# Fitting a nanobody to a response regulator receiver from Salinispora tropica

This site on the Salinispora tropica response regulator receiver posed a problem of mixed chemistry. Acidic and basic side chains shared the surface with a glutamine, a pair of helical leucines and a stretch of strand. A binder had to cover the greasy parts without stripping water from polar groups and leaving them unpaired. All structures and binding changes here were computed from predicted interfaces, not measured.

Target sequence: MAPVTIRVLIAHDQDVVRRGVRRILESQADMEVVGEAADGVAALDLAGQLRPDVLLVDIRVPKTDGREVTAGLAGRAHPIRYAWL

Starting nanobody (VHH): QVQLQESGGGLVQPGGSLRLSCAASGSFSDFLITGWYRQDPGKGRELVALIRYNGKTEYAGSVKGRFTISRDNAKNTVYLEMSSLKPEDTAVYYCNAVFTDDDGLSKLFWGQGTQVTVSS

Computed backbone of the complex, before any changes:
């Protein structure tokens, strides 16, 4: 079975955290980082366009807290799961 | 600043073909994903096709087998080859692209749109 690549969007306001998370994810053969966002508004906008499988989000992202980001994911035609950083 | 320029739209008869182009210019590192969307008046934008940085593609079910997305990296241009066009393909077609800036952040840009009209 060909590996299914899990497509991940990272949302965190700190460069160092995003770079660290990206490196960890990219060490896994079944994961791909499809983008990075620094705030919740950008995260939701990019999620619609990049269509990730998973949004890795910090609850304290600027402009929109992480709970509002996860609520904005609900009911979409393309389901996106989330996980907390 | 990145700029996207669409071209290739127009009026075509049912069964006809068109080739849309989306040329990217400006200061950017690498693009992550580019795609074509379409929109009828008063409706949301519908995904038509995507092409990722690794060349993998995705199509809406309604266009699969009729449309082909491709990319020329040397020209920073993405194409949508549309064949067997139907009246329901009539829409404004937008390209978009996501690029990585110098801080590693993803930035989304849209073109202005190009009209495709399929009618006799």
């Amino acid at each position: 079975m060909a590996p299914v690549t899990i497509r991940v969007l990272i949302a965190h306001d700190q460069d160092v955290v995003r770079r660290g998370v990206r490196r960890i994810l990219e060490s896994q053969a079944d994961m791909e980082v499809v983008g990075e966002a620094a705030d919740g508004v950008a995260a939701l906008d990019l999620a619609g366009q990049l269509r990730p499988d998973v949004l890795l989000v910090d609850i304290r992202v600027p402009k929109t807290d992480g709970r509002e980001v996860t609520a904005g994911l609900a009911g979409r035609a393309h389901p996106i799961r989330y996980a907390w950083l | 600043q990145v700029q996207l320029q669409e071209s290739g739209g127009g009026l075509v008869q049912p069964g006809g073909s068109l080739r849309l182009s989306c040329a990217a210019s400006g200061s950017f590192s690498d693009f992550l994903i580019t795609g074509w969307y379409r929109q009828d008046p008063g409706k949301g934008r519908e995904l038509v096709a995507l092409i990722r940085y690794n060349g993998k593609t995705e199509y809406a079910g309604s266009v699969k087998g009729r449309f082909t997305i491709s990319r020329d990296n040397a020209k920073n241009t993405v194409y949508l080859e549309m064949s067997s066009l139907k009246p329901e393909d009539t829409a404004v077609y937008y390209c978009n692209a996501v690029f990585t800036d110098d801080d590693g952040l993803s930035k989304l840009f849209w073109g202005q749109g190009t009209q495709v009209t399929v009618s006799s």

Numbering is sequential along each chain, not an antibody scheme. Every substitution was made in the nanobody and compared with the reference, meaning the best design up to that step.

## 1. Leu105 to Asn

Changing Leu105 to Asn in CDR3 came out behind in the prediction. The leucine had rested against target Arg18, Ala37 and Ala38, whereas the variant could not be placed reliably. A polar amide was probably a poor partner for two alanines and the hydrocarbon stem of an arginine.

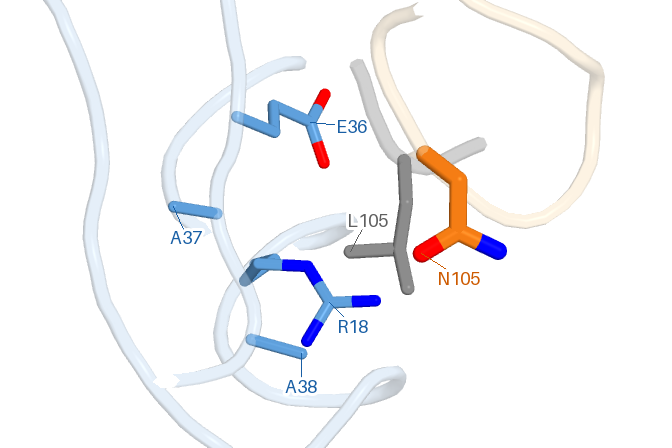
Leu105 to Asn, with the old side chain gray, the new one orange, and target Arg18, Glu36, Ala37 and Ala38 blue. Here and below, any dashes link polar atoms that lie close in one sampled model; the text goes by what most predictions agree on, which may be fewer bonds.

## 2. Leu105 to Phe

Leu105 to Phe scored below the reference. No dependable binding mode replaced the leucine's fit against target Arg18, Ala37 and Ala38. Since phenylalanine is also hydrophobic, size and shape seemed to matter as well as greasiness.

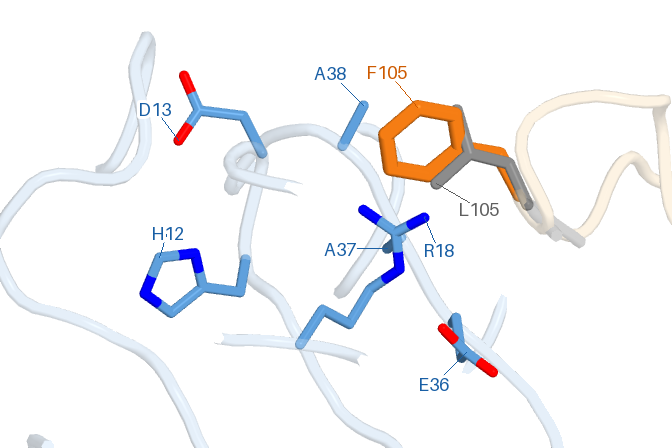
Leu105 to Phe, shown with target Arg18, Glu36, Ala37 and Ala38.

## 3. Ser106 to Tyr

Ser106 to Tyr in CDR3 was predicted to impair binding. The serine had touched target Leu46 and held the strand at target Glu36 through two hydrogen bonds to its backbone, one from the serine's own backbone. With tyrosine the pose became uncertain, perhaps because a ring could not fit where the chains ran so close.

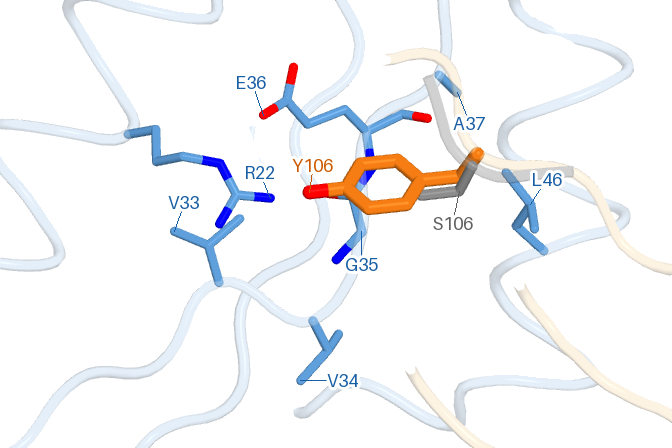
Ser106 to Tyr, laid onto the earlier design's pose, with target Gly35, Glu36 and Leu46.

## 4. Val98 to Trp

Val98 to Trp, also in CDR3, was expected to hurt. Valine had made a hydrophobic contact with Leu46 and Leu50 on a target helix. The variant had no convincing placement, suggesting that the indole was too large for that space.

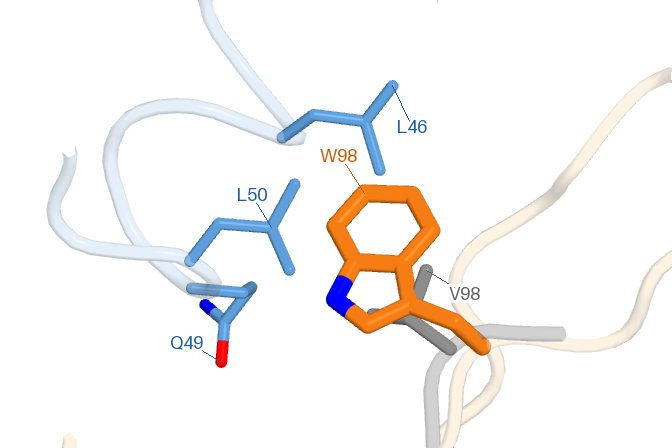
Val98 to Trp, overlaid on the earlier design's pose, with target Leu46, Gln49 and Leu50.

## 5. Val98 to Ile

The prediction put Val98 to Ile behind the reference. Just one added carbon turned the fit against target Leu46 and Leu50 into an uncertain complex. Together with tryptophan, this pointed to little spare room around the valine.

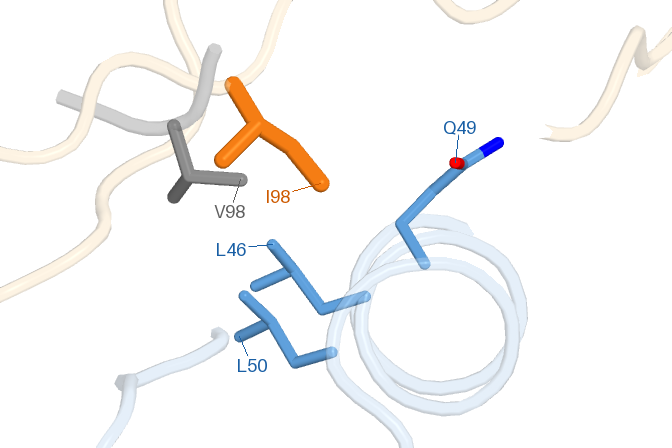
Val98 to Ile beside target Leu46, Gln49 and Leu50.

## 6. Asp103 to Arg and Leu108 to Ile

Asp103 to Arg and Leu108 to Ile, both in CDR3, were together predicted to improve binding. The aspartate had only grazed target Asp15 and Arg18. Arginine lay against Asp15 in a salt bridge and made a backbone hydrogen bond to Arg18, although it also brought two positive charges close.

At position 108, leucine had contacted target Gln49, while isoleucine reached Asp45 and Leu46 as well. The salt bridge was a plausible source of the gain, but neither substitution was tested alone. Both were carried into the new reference.

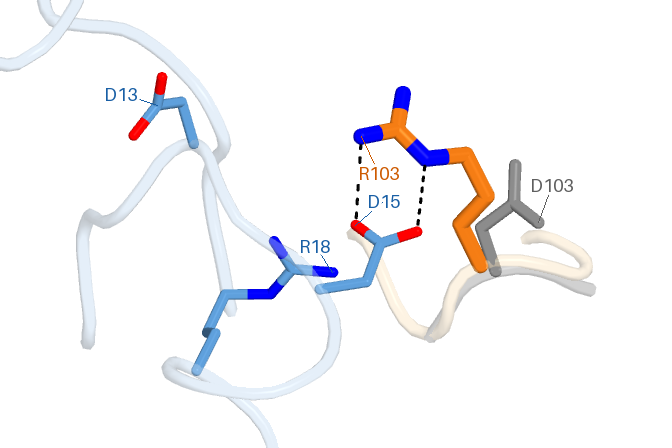
Asp103 to Arg, shown with target Asp13, Asp15 and Arg18.

## 7. Leu105 to Asp

Leu105 to Asp scored far below the new reference. Leucine had nestled among target Arg18, Glu36, Ala37 and Ala38, and without it the nanobody's position was unresolved. Burying a carboxylate near Glu36 probably cost more than any attraction to Arg18 could repay.

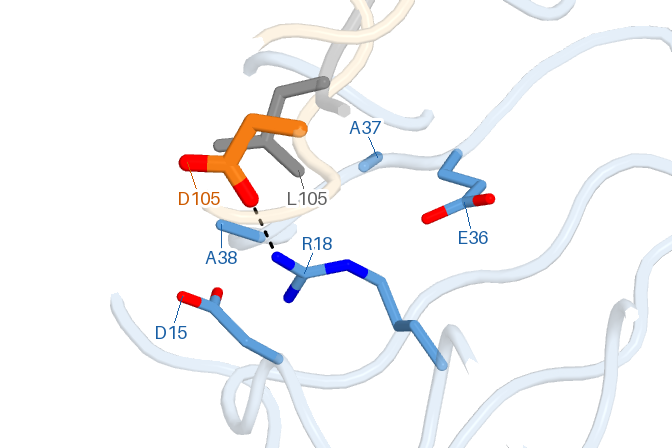
Leu105 to Asp among target Arg18, Glu36, Ala37 and Ala38.

## 8. Arg103 to Val and Gly104 to Tyr

Combining Arg103 to Val with Gly104 to Tyr was expected to hurt badly. Arginine had paired with target Asp15 and glycine had skimmed target Glu36, but the variant gave no trustworthy arrangement. Valine could not form the salt bridge, and tyrosine may have crowded or stiffened the loop. Either could have been responsible.

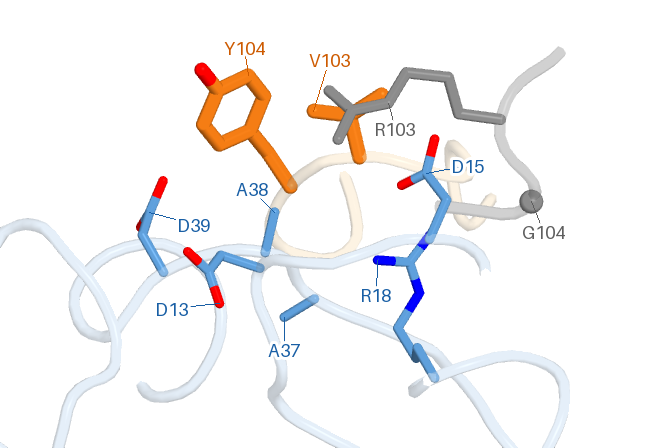
Arg103 to Val and Gly104 to Tyr, laid onto the earlier design's pose, with target Asp15, Arg18 and Ala38.

## 9. Ile108 to Ser

Ile108 to Ser came out far ahead in the prediction. Isoleucine's packing against target Asp45, Leu46 and Gln49 gave way to a hydrogen bond with Gln49. This largely polar part of the helix apparently suited a small hydroxyl better than a branched hydrocarbon, even though serine touched less of it. Ser108 joined Arg103 in the reference.

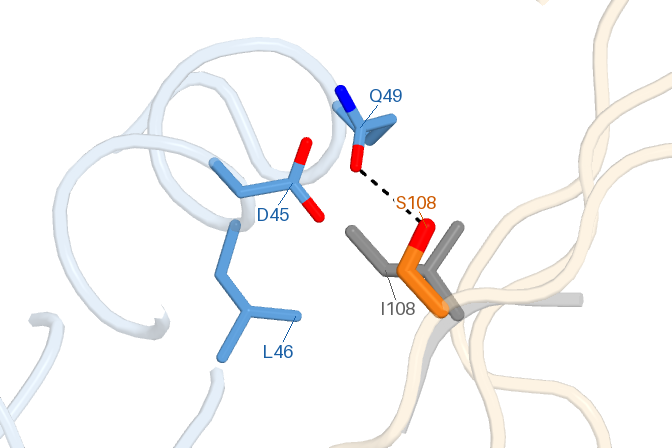
Ile108 to Ser beside target Asp45, Leu46 and Gln49.

## 10. Arg103 to Tyr and Ser108 to Thr

With Arg103 to Tyr and Ser108 to Thr, the design scored far below the reference. Tyrosine hardly reached target Asp15 and Arg18, while threonine kept the hydrogen bond to target Gln49 and added packing there. Elsewhere, nanobody Trp110 lost its contact with Gln49, and nanobody Ile33 and Tyr53 gained packing against target Leu50 and Glu32, respectively. The missing salt bridge was a likely cost, though threonine's extra methyl could also have contributed.

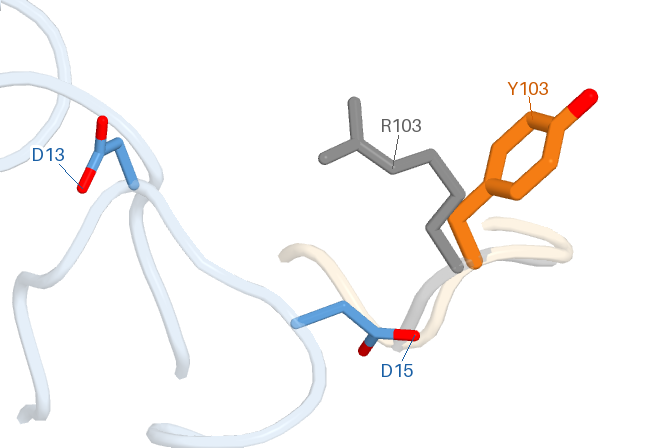
Arg103 to Tyr, shown with target Asp13 and Asp15.

## 11. Arg103 to Asp and Ser106 to Ala

Arg103 to Asp together with Ser106 to Ala was predicted to impair binding. Restoring aspartate removed the salt bridge to target Asp15. Alanine preserved the backbone pairing with target Glu36 and the contact with target Leu46, but lacked the hydroxyl for the other hydrogen bond to Glu36. Each substitution gave up a polar interaction, and their costs could not be separated.

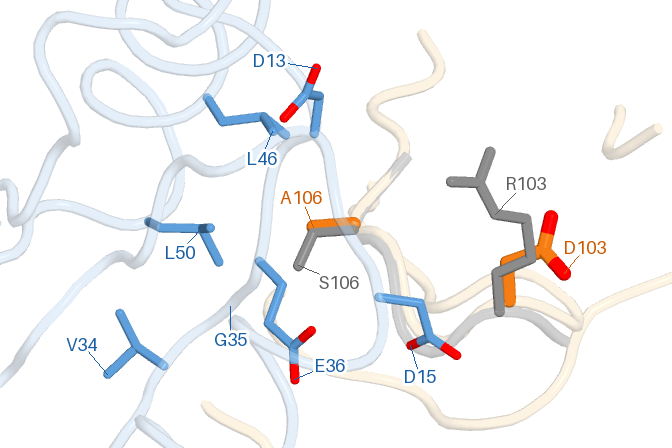
Ser106 to Ala and Arg103 to Asp, with target Asp15, Glu36 and Leu46.

## 12. Ser106 to Arg

Ser106 to Arg fell far behind in the prediction. Serine's close hold on the backbone of target Glu36 was replaced by an ill-defined complex. Arginine might in principle pair with that glutamate, but lack of room probably outweighed the attraction.

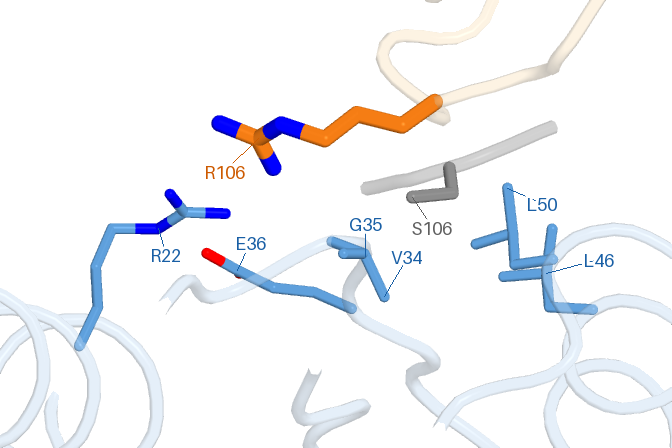
Ser106 to Arg near target Val34, Gly35, Glu36 and Leu46.

## 13. Tyr53 to Phe and Gly104 to Ala

Tyr53 to Phe in CDR2, made with Gly104 to Ala, scored about level with the reference. Removing the hydroxyl ended a hydrogen bond to target Glu32, and alanine, like glycine, only brushed target Glu36. Nanobody Val98 picked up contact with target Leu46. Either both changes mattered little or they offset each other, and neither was kept.

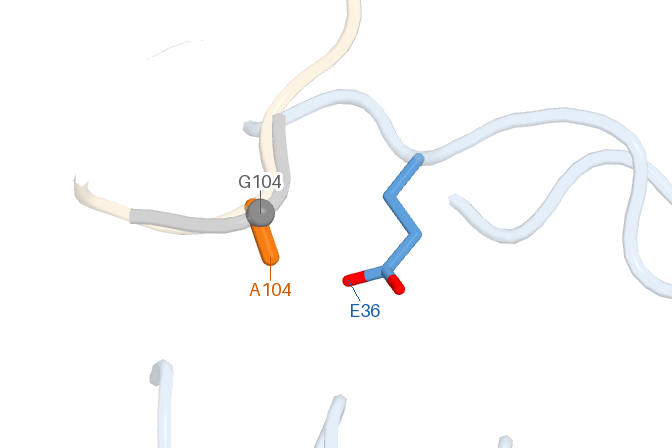
Gly104 to Ala beside target Glu36.

## 14. Ile33 to Thr

Ile33 to Thr in CDR1 was expected to help. Both side chains made only glancing contact with target Gln49 and Leu50, so the local contacts did not explain the gain. Nanobody Glu58 newly packed against target Arg51, which may have reflected a small shift in seating. Thr33 was carried forward.

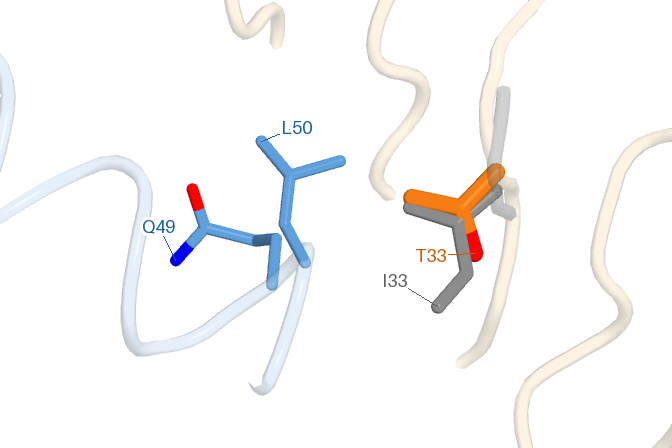
Ile33 to Thr, shown with target Gln49 and Leu50.

## 15. Ser108 to Lys

Ser108 to Lys was predicted to impair binding severely. Lysine formed a salt bridge with target Asp45 and lay against target Gln49, but gave up serine's hydrogen bond. Nanobody Leu47 and Glu58 also lost their packing against target Arg51, as did nanobody Trp110 against Gln49. The long side chain seemed to gain its ion pair by unsettling the wider interface.

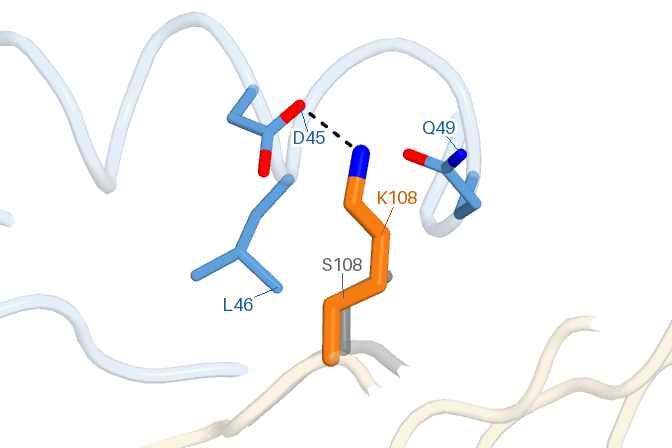
Ser108 to Lys near target Asp45, Leu46 and Gln49.

## 16. Tyr53 to Ser

Tyr53 to Ser left the prediction essentially unchanged. The hydrogen bond to target Glu32 disappeared, and serine found no lasting partner. As in step 13, that bond appeared dispensable, perhaps because water could replace it. The reference kept tyrosine.

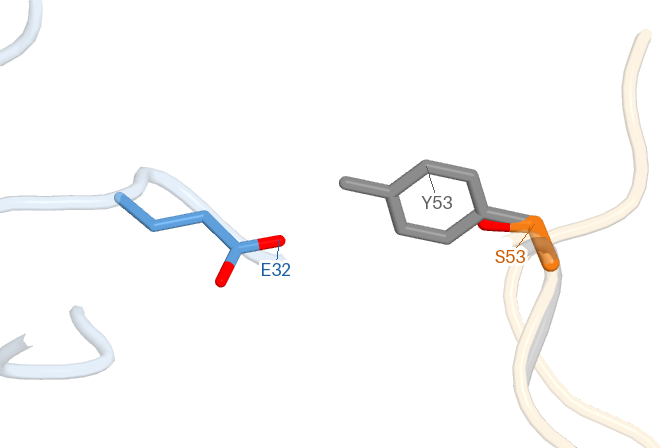
Tyr53 to Ser, shown with target Glu32.

## 17. Ser106 to Leu

Ser106 to Leu scored far below the reference. Serine had bonded to target Glu36 and touched target Leu46, while the variant had no reliable docking geometry. Aromatic, charged and aliphatic replacements had now all lost, making bulk and the loss of serine's well-placed hydroxyl the likely shared problems.

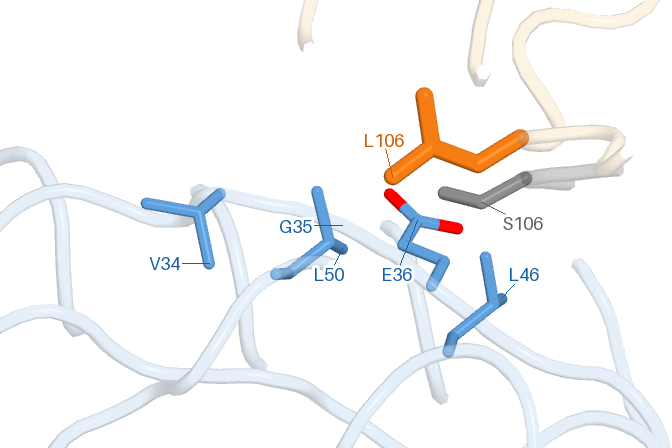
Ser106 to Leu among target Gly35, Glu36, Leu46 and Leu50.

## 18. Asn96 to Asp

Asn96 to Asp at the start of CDR3 came out far behind in the prediction. Asparagine had rested against target Gln49. Aspartate kept that contact and added a hydrogen bond, while nanobody Val98 gained contact with target Leu46. These contacts did not account for the loss, but the cost of partly burying an unpaired charge was one possibility.

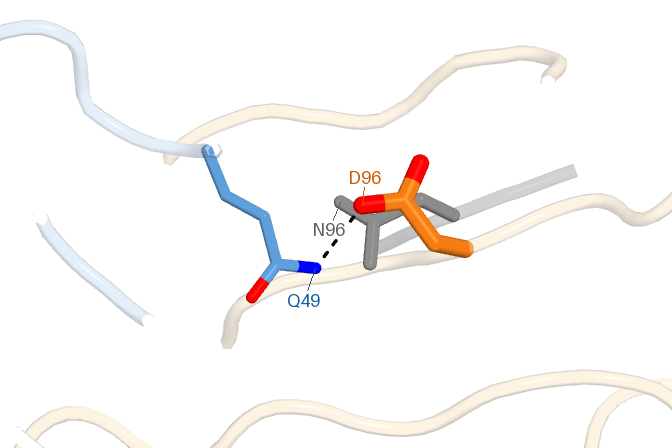
Asn96 to Asp beside target Gln49.

## 19. Arg52 to Gln and Glu58 to Phe

Arg52 to Gln and Glu58 to Phe, both in CDR2, were jointly expected to hurt. Glutamine removed a positive charge near target Arg7 and Arg51, but traded packing on Arg7 for faint contact with it and target Leu50. Phenylalanine still lay against Arg51, without glutamate's salt bridge. Those losses may have outweighed any relief from repulsion, though the pair was not separated.

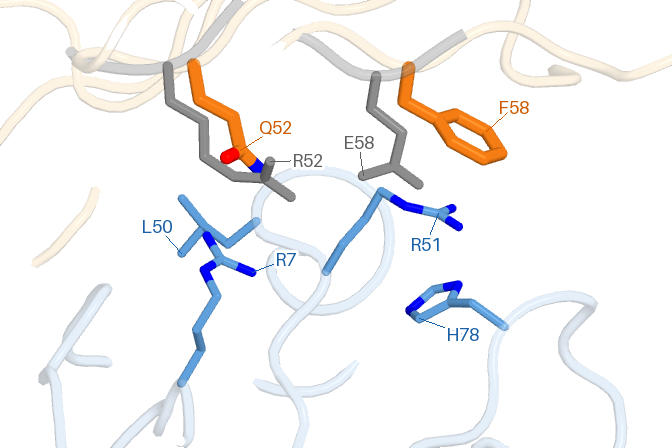
Arg52 to Gln and Glu58 to Phe, with target Arg7, Leu50 and Arg51.

## The resulting design

The best design was the reference from step 14, carrying Ile33 to Thr, Asp103 to Arg and Leu108 to Ser. It scored far above the starting nanobody, and its interface was predicted with confidence.

Final sequence: QVQLQESGGGLVQPGGSLRLSCAASGSFSDFLTTGWYRQDPGKGRELVALIRYNGKTEYAGSVKGRFTISRDNAKNTVYLEMSSLKPEDTAVYYCNAVFTDDRGLSKSFWGQGTQVTVSS

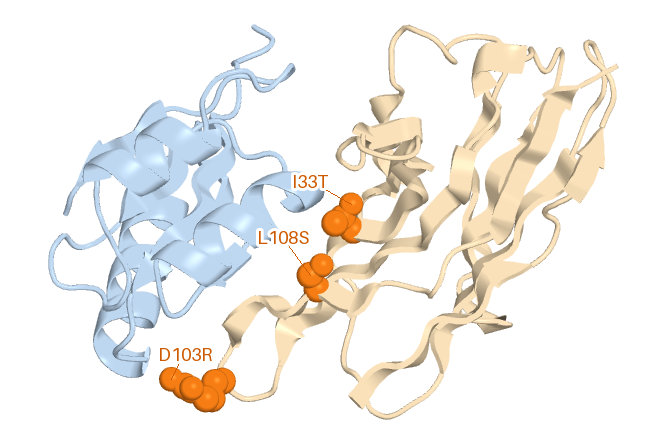
The whole final complex, with the target pale blue, the nanobody pale orange and the side chains that differ from the start as orange spheres.

## What this target wants from a binder

The predictions favored a closely fitted CDR3. Nanobody Leu105 supplied a medium-sized hydrophobe against target Ala37 and Ala38, Val98 a compact one against target Leu50, and Ser106 a small hydrogen-bonding residue along the backbone of target Glu36. The clearest single gain came from a small polar side chain at position 108, where serine bonded to target Gln49. Arginine at 103, opposite target Asp15, was consistently on the favored side, although it never changed alone.

Outside CDR3, the predictions preferred threonine to isoleucine at 33 and favored keeping Arg52 and Glu58 together, with the glutamate paired to target Arg51. The nanobody's framework residues Tyr37 and Trp110 lay against target Gln49, while position 53 appeared tolerant.

The models argued against extra bulk at 98, 106 and 108, polar or aromatic replacements at 105, and a negative charge at 96. They also cautioned against judging a substitution by one new salt bridge or hydrogen bond, since Lys108 and Asp96 each made one and still came out far behind.